Interviewer: What is the target, and where is its site?

Designer: It is the large ribosomal subunit protein uL22 from Desulfatibacillum aliphaticivorans. The site is a mostly helical surface that includes a short loop. All structures and outcomes here are computed predictions, not laboratory measurements.

Interviewer: The target sequence is: MQVKATAKYMRVSPQKVRKVADAVKGKPVEAGLNVLQFMPQKSAAMIAKVIRSAVANAEVGGVDVDDLVIKGVIADQGPTLKRFRARAQGRGARILKRTSHITVVLEQ

The starting binder, a nanobody, is: QGQLVESGGGLVQPGGSLRLSCADAGSSFSESPLAWYRQAPGKERELVARILPDGRTNYADFVKGRFTISRDNAKSTLYLQMNSLKPEDTAMYYCARLDIGMYSITRYWGQGTRVTVSA

Co-folded model of the target and the binder:
């Protein structure tokens, strides 16, 4: 049985998410959260938040959290956000910011 | 230490009813998933019912509509209304709270209240 959660529009690139995702794939939920706790990357906290959401979804479905393993963390490309930034000559410039949709899949 | 204290157990005849209560002194009651478990002699502890902070519930198959879980966040109390009791419902009943922290998941247990269903 699989349970999942997705966080959309996270201000982090899919590549950065995937680097952290590899560190927790295949681990029990508690072990994976412990690994993320000590990682310095912004995406680690983001992934931990999505794991907590997937755990809450598992509780809704009657799945015991102690039986869950992180099957995967999937990063899909989200919209590219455009930001205005003023420049010294009185002109603005558009800055592109990548986003991701992060899906955590837990498996019993 | 957030202490969970069950009450309301007792001896009841088949077909009877009991209402179990679980008082929680902890500060995270309203934000936590709550559950009732039971353990009959010689058997493993099993889930009876679960209730989420938003009120959604989940019941084990053996309940078959006989039990109702509820929560009163103002009183920090979890309830289990048990109707149409059967001898096989005889067990120690435990309440549990699941604390989902930033990087931790911890389940706290009460000491239990005994339910005996017999003639």

Numbering runs sequentially along each chain, with no antibody scheme. What happens when the binder takes R to K at position 56 in CDR2, with Y to L at 103 and I to V at 105 in CDR3?

Designer: The candidate ranks worse. Neither it nor the start has a reliable placement on the target, so contacts cannot explain why.

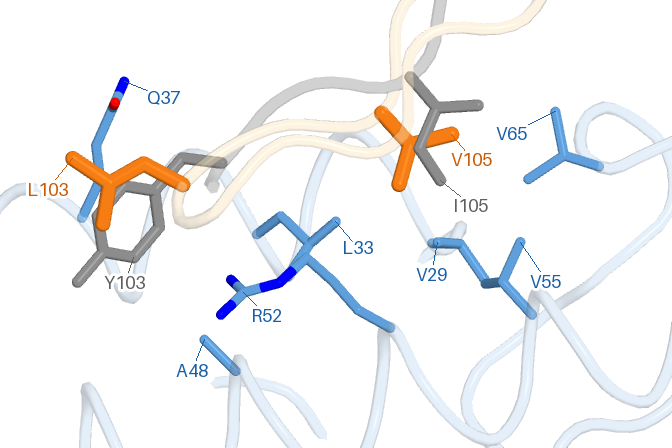
Y103L and I105V near target L33, Q37 and V65, with old side chains gray, new ones orange and target residues blue. Throughout, dashed lines are the polar contacts of just the one model drawn; some don't hold up in repeat predictions, and the text doesn't count them.

Interviewer: And R to S at position 56, I to M at 105 and R to D at 107?

Designer: That scores below the start. It removes positive charge from CDR2 and CDR3, but there is no dependable pose to interpret.

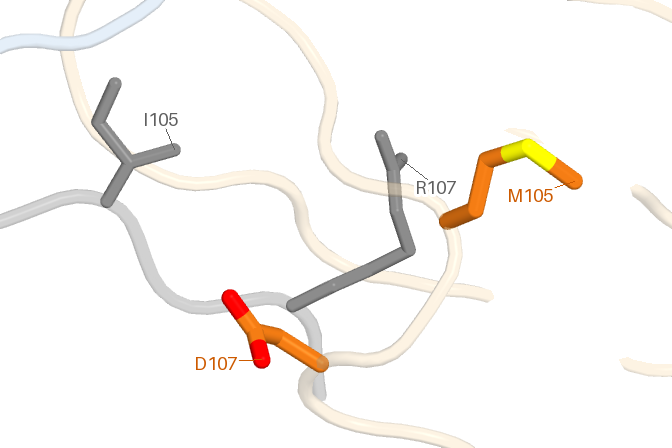
I105M and R107D, with the old binder laid onto the new pose.

Interviewer: What about L to F at position 52 in CDR2, Y to F at 103 and I to V at 105?

Designer: The modelled interaction gets weaker. Placement stays uncertain, and the mutations' effects cannot be separated.

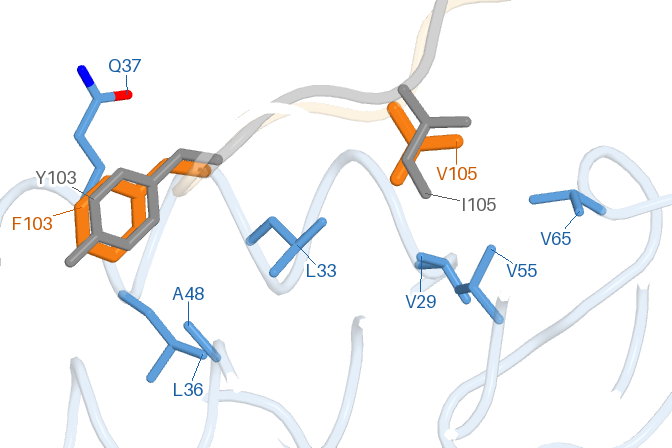
Y103F and I105V near target L33, L36 and V65.

Interviewer: I to N at position 105, alone?

Designer: It is inferior by the score. A hydrophobic side chain may suit this position better than a polar amide, though no trustworthy contacts show that.

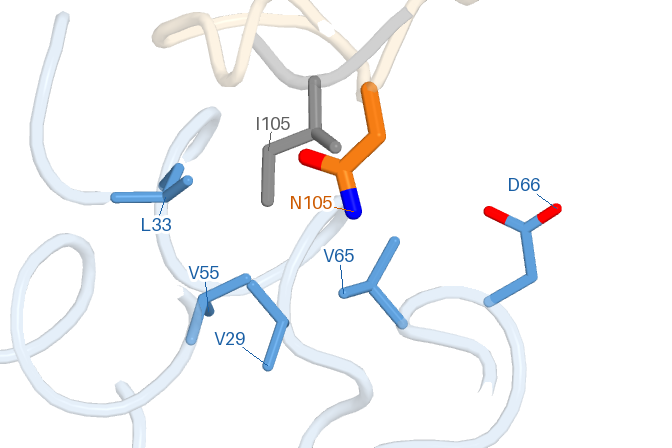
I105N near target V29, L33, V55 and V65.

Interviewer: R to K at position 50, in CDR2?

Designer: It ranks about the same. The positive charge remains, and the pose is still unresolved. The start stays the working design.

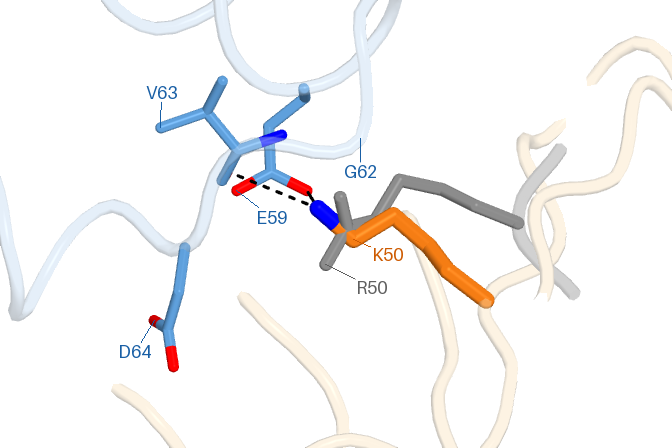
R50K near target E59 and D64.

Interviewer: How about N to I at position 58 in CDR2, with Y to F at 103?

Designer: This candidate ranks far better and becomes the working design. A credible pose emerges, with binder I58 against target V60 and binder F103 nestled among target L36, Q37, A45 and A48. Both mutations remove polar groups, which plausibly suits these largely nonpolar patches, but neither can take the credit alone.

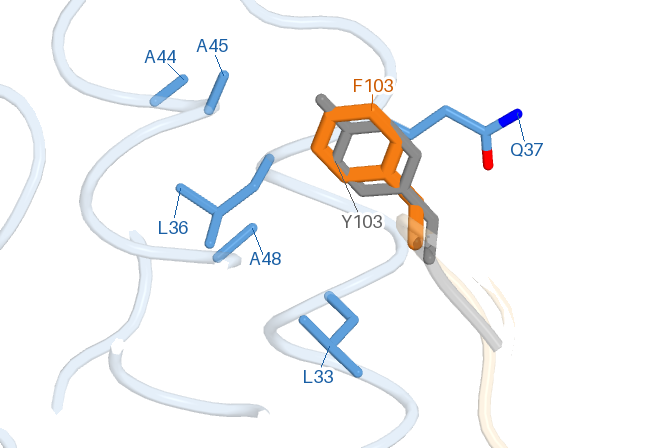
Y103F among target L36, Q37, A45 and A48.

Interviewer: From there, R to Y at position 56 and L to D at 98 in CDR3?

Designer: The pair is predicted to destabilize the complex greatly. Binder R56 lay against target V60, and binder L98 against target E59 and V65; now the pose is uncertain. Aspartate beside E59 could be repelled, though the tyrosine may also matter.

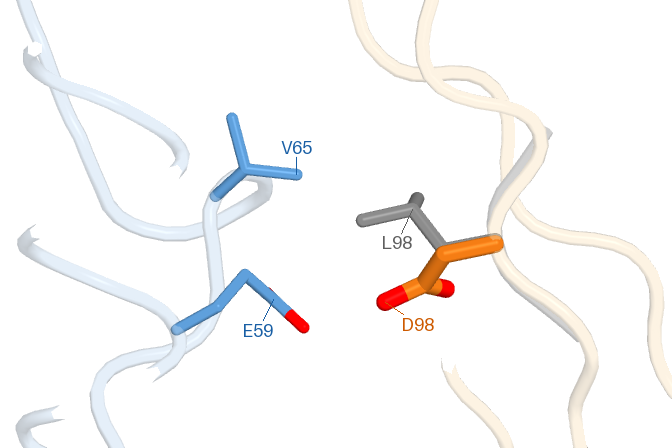
L98D near target E59 and V65, laid onto the earlier pose.

Interviewer: Within CDR3, M to D at position 102, F to I at 103 and S to V at 104?

Designer: That scores far below the working design. Binder M102 and S104 only grazed the target, while F103 was well seated. Losing its ring might explain why the placement becomes unreliable, but this candidate doesn't isolate it.

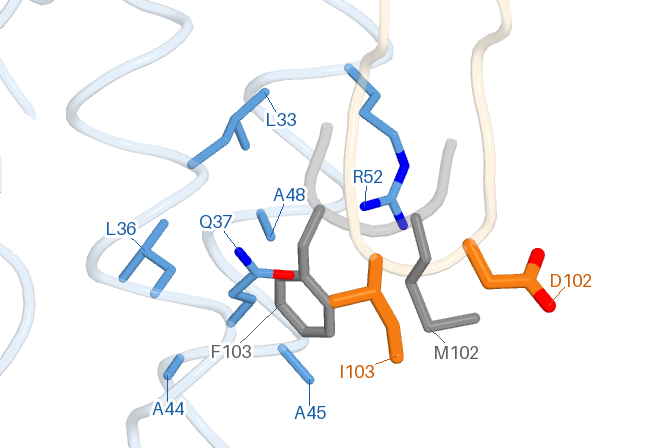
M102D and F103I near target L36, A48 and R52.

Interviewer: What does F to W at position 103 do?

Designer: The ranking is essentially unchanged, so F stays. Tryptophan meets the same target residues, L36, Q37, A45 and A48, suggesting room for a larger aromatic group without added benefit.

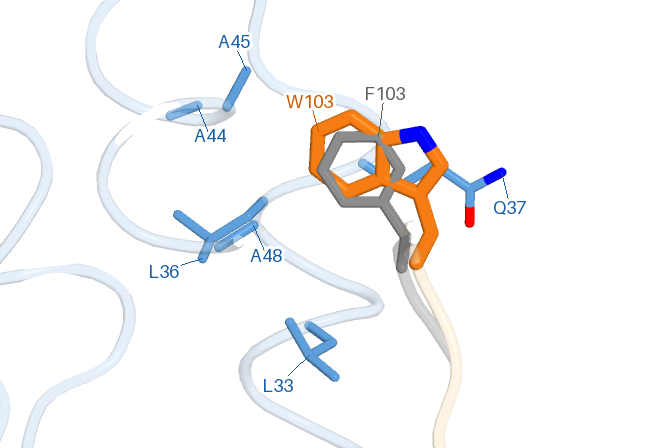
F103W among target L36, Q37, A45 and A48.

Interviewer: And M to E at position 102?

Designer: The modelled interaction gets stronger, and the mutation is kept. Methionine brushed target L33, A48 and R52, whereas glutamate hydrogen-bonds to R52 through its own backbone. A negative charge near arginine may help too, though no salt bridge is predicted.

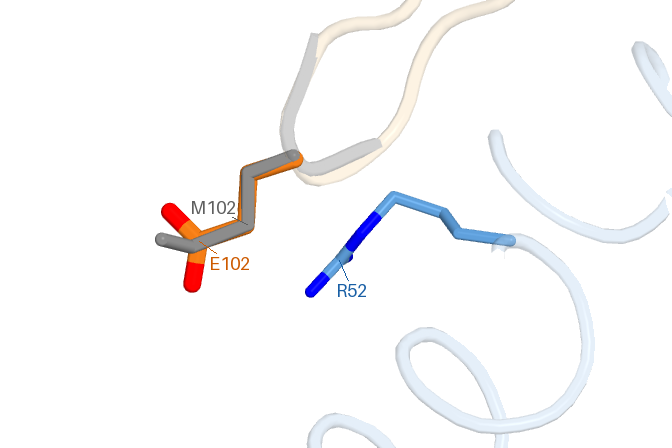
M102E beside target R52.

Interviewer: L to Y at position 52, together with E to W at 102?

Designer: It ranks far worse, with no settled pose. Binder L52 rested on target E59 and V60, and binder E102 bonded to target R52. Either bulkier replacement could disturb that fit.

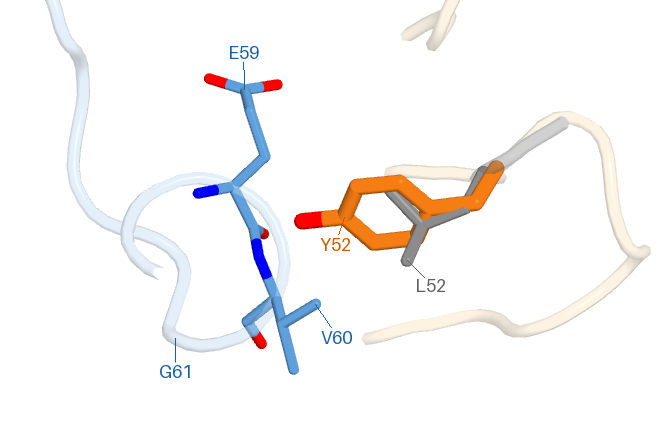
L52Y near target E59 and V60, laid onto the earlier pose.

Interviewer: What about E to Q at position 102 and S to G at 104?

Designer: The candidate is far inferior by the score. The bond to target R52 and binder S104's light touch on target L33 can no longer be placed. Glutamine removes a charge and glycine may loosen the loop; either could be responsible.

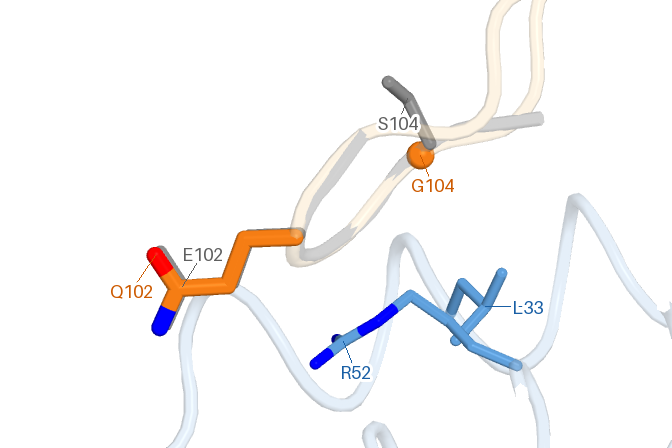
E102Q and S104G near target L33 and R52.

Interviewer: F to I at position 103, by itself?

Designer: The modelled interaction gets much weaker, and the pose becomes doubtful. Isoleucine is hydrophobic too, so the patch around target L36 and A48 seems to need the reach or flat face of a ring.

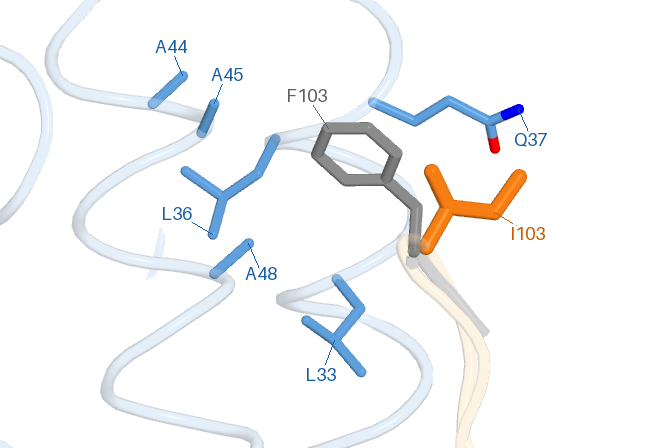
F103I near target L36, Q37 and A48, laid onto the earlier pose.

Interviewer: P to N at position 33 in CDR1, with F to K at 103?

Designer: That ranks far worse and lacks a reliable pose. Binder P33 leaned on target E59, and lysine brings a charge to the ring's mostly nonpolar patch. Both changes could cost packing.

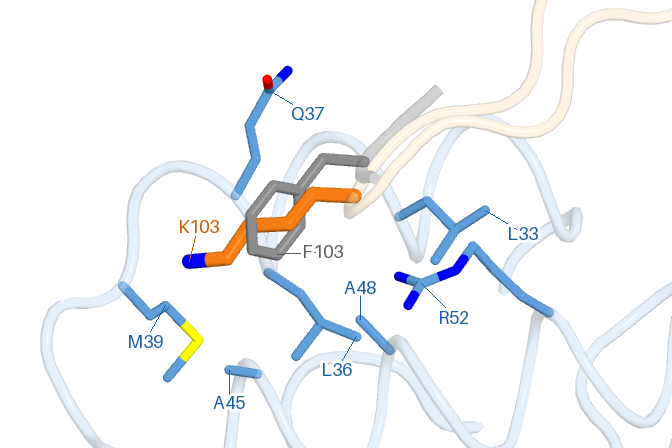
F103K near target L36, Q37, A45 and A48.

Interviewer: And T to R at position 106, in CDR3?

Designer: It is predicted to stabilize the complex and joins the working design. Threonine had no consistent contact, while arginine just reaches target E30. Charge attraction is a plausible reason, although the contact is marginal.

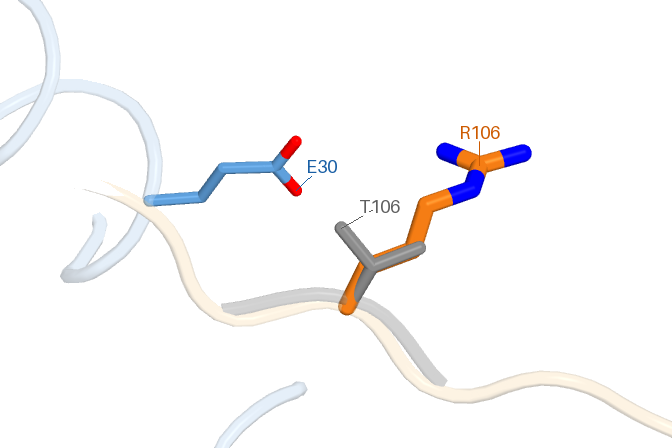
T106R beside target E30.

Interviewer: R to K at position 56, L to S at 98 and F to W at 103?

Designer: This scores far below the working design, and its placement is unclear. Tryptophan was tolerated alone, and binder R56 only skimmed target V60. Suspicion therefore falls on losing leucine's packing against target E59 and V65, though that is not isolated.

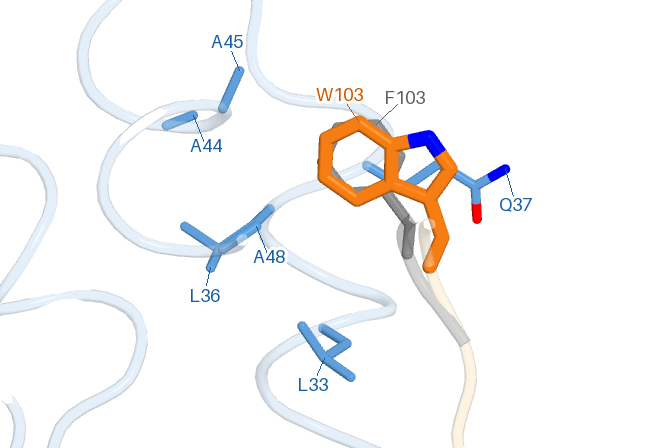
F103W near target L36, Q37, A45 and A48.

Interviewer: How does L to F at position 52 fare alone?

Designer: It ranks worse, so leucine stays. Both side chains lie against target E59 and V60, and the contacts don't explain the drop.

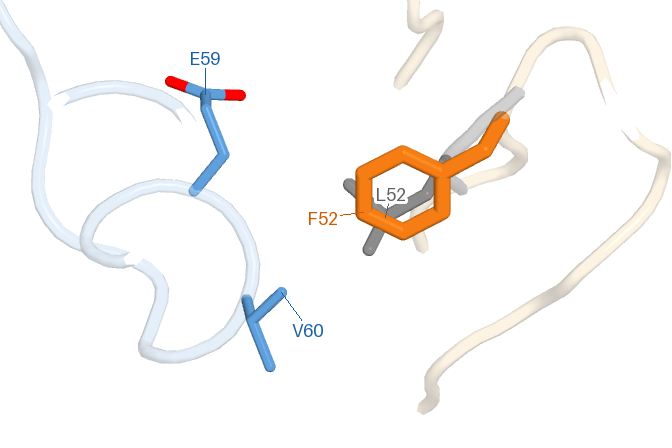
L52F beside target E59 and V60.

Interviewer: F to R at position 103, I to M at 105 and R to K at 106?

Designer: Together they are predicted to destabilize the complex severely, leaving no dependable pose. Replacing the ring with a charge is a likely cause. Binder I105's packing with target L33, V55 and V65, or R106's approach to target E30, may suffer too.

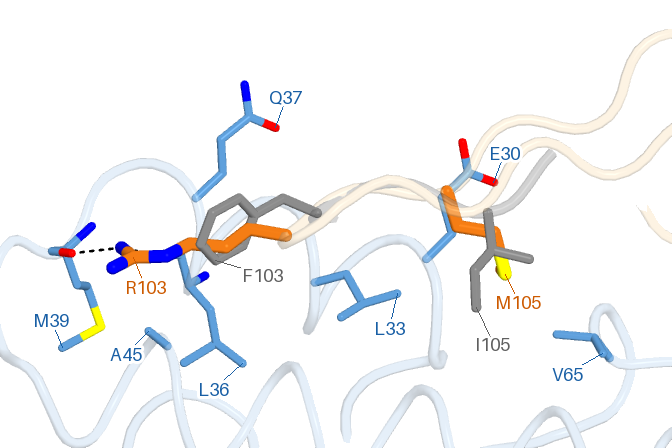
F103R and I105M near target L33, L36 and V65.

Interviewer: And S to A at position 30 in CDR1, L to F at 52 and I to V at 105?

Designer: This candidate scores above the working design and replaces it. Binder position 30 still makes no lasting contact, and F52 keeps leucine's partners. Binder V105 retains target L33 and V65 while trading V55 for E30. Since F52 alone ranked worse, the gain presumably comes from the other mutations or from the combination.

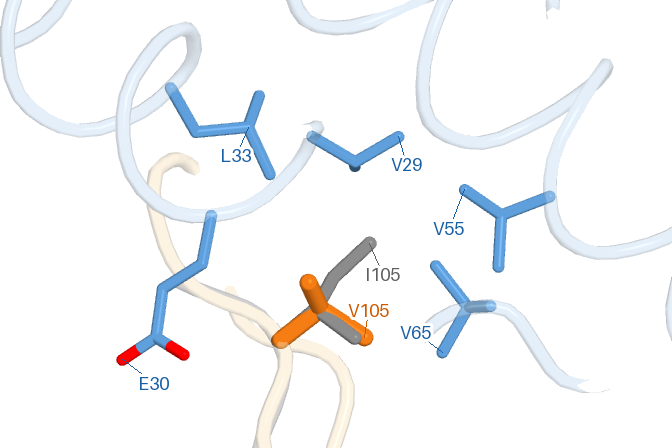
I105V near target E30, L33, V55 and V65.

Interviewer: Which design is best overall?

Designer: That one, which ranks far better than the start and has a confidently predicted interface. It carries A30, F52, I58, E102, F103, V105 and R106. Its sequence is: QGQLVESGGGLVQPGGSLRLSCADAGSSFAESPLAWYRQAPGKERELVARIFPDGRTIYADFVKGRFTISRDNAKSTLYLQMNSLKPEDTAMYYCARLDIGEFSVRRYWGQGTRVTVSA

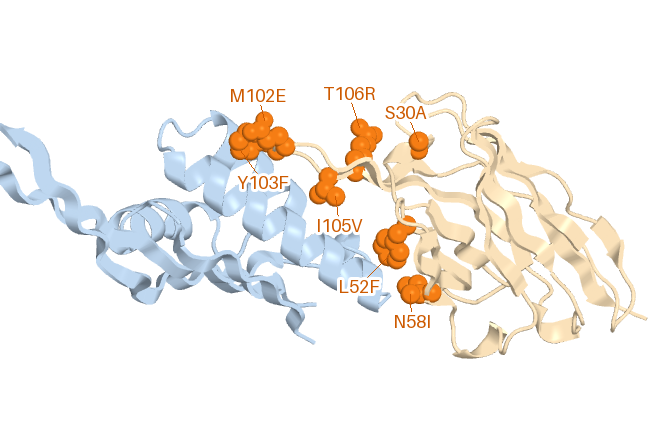
The final complex, target pale blue and binder pale orange, with side chains that differ from the start as orange spheres.

Interviewer: So what does this target want from a binder?

Designer: The predictions favor an aromatic side chain, F or W, at binder position 103, against target L36, Q37, A45 and A48. Aliphatic residues extend the CDR3 contact: L98 on target E59 and V65, I100 on target R52, and V105 on target E30, L33 and V65. Glutamate is favored over methionine at binder position 102, and arginine over threonine at 106.

The target's acidic stretch is met by positive and polar partners. In the final model, binder R50 forms salt bridges with target E59 and D64, binder R107 with target E59, D64 and D66, and the binder's framework Y37 hydrogen-bonds to D64. Binder F52 covers target E59 and V60, though nothing shows it to be better than leucine.

The clearest thing to avoid is losing the ring at binder position 103. The predictions also disfavor asparagine at 105 and, less certainly because other mutations came with them, small polar residues at 98.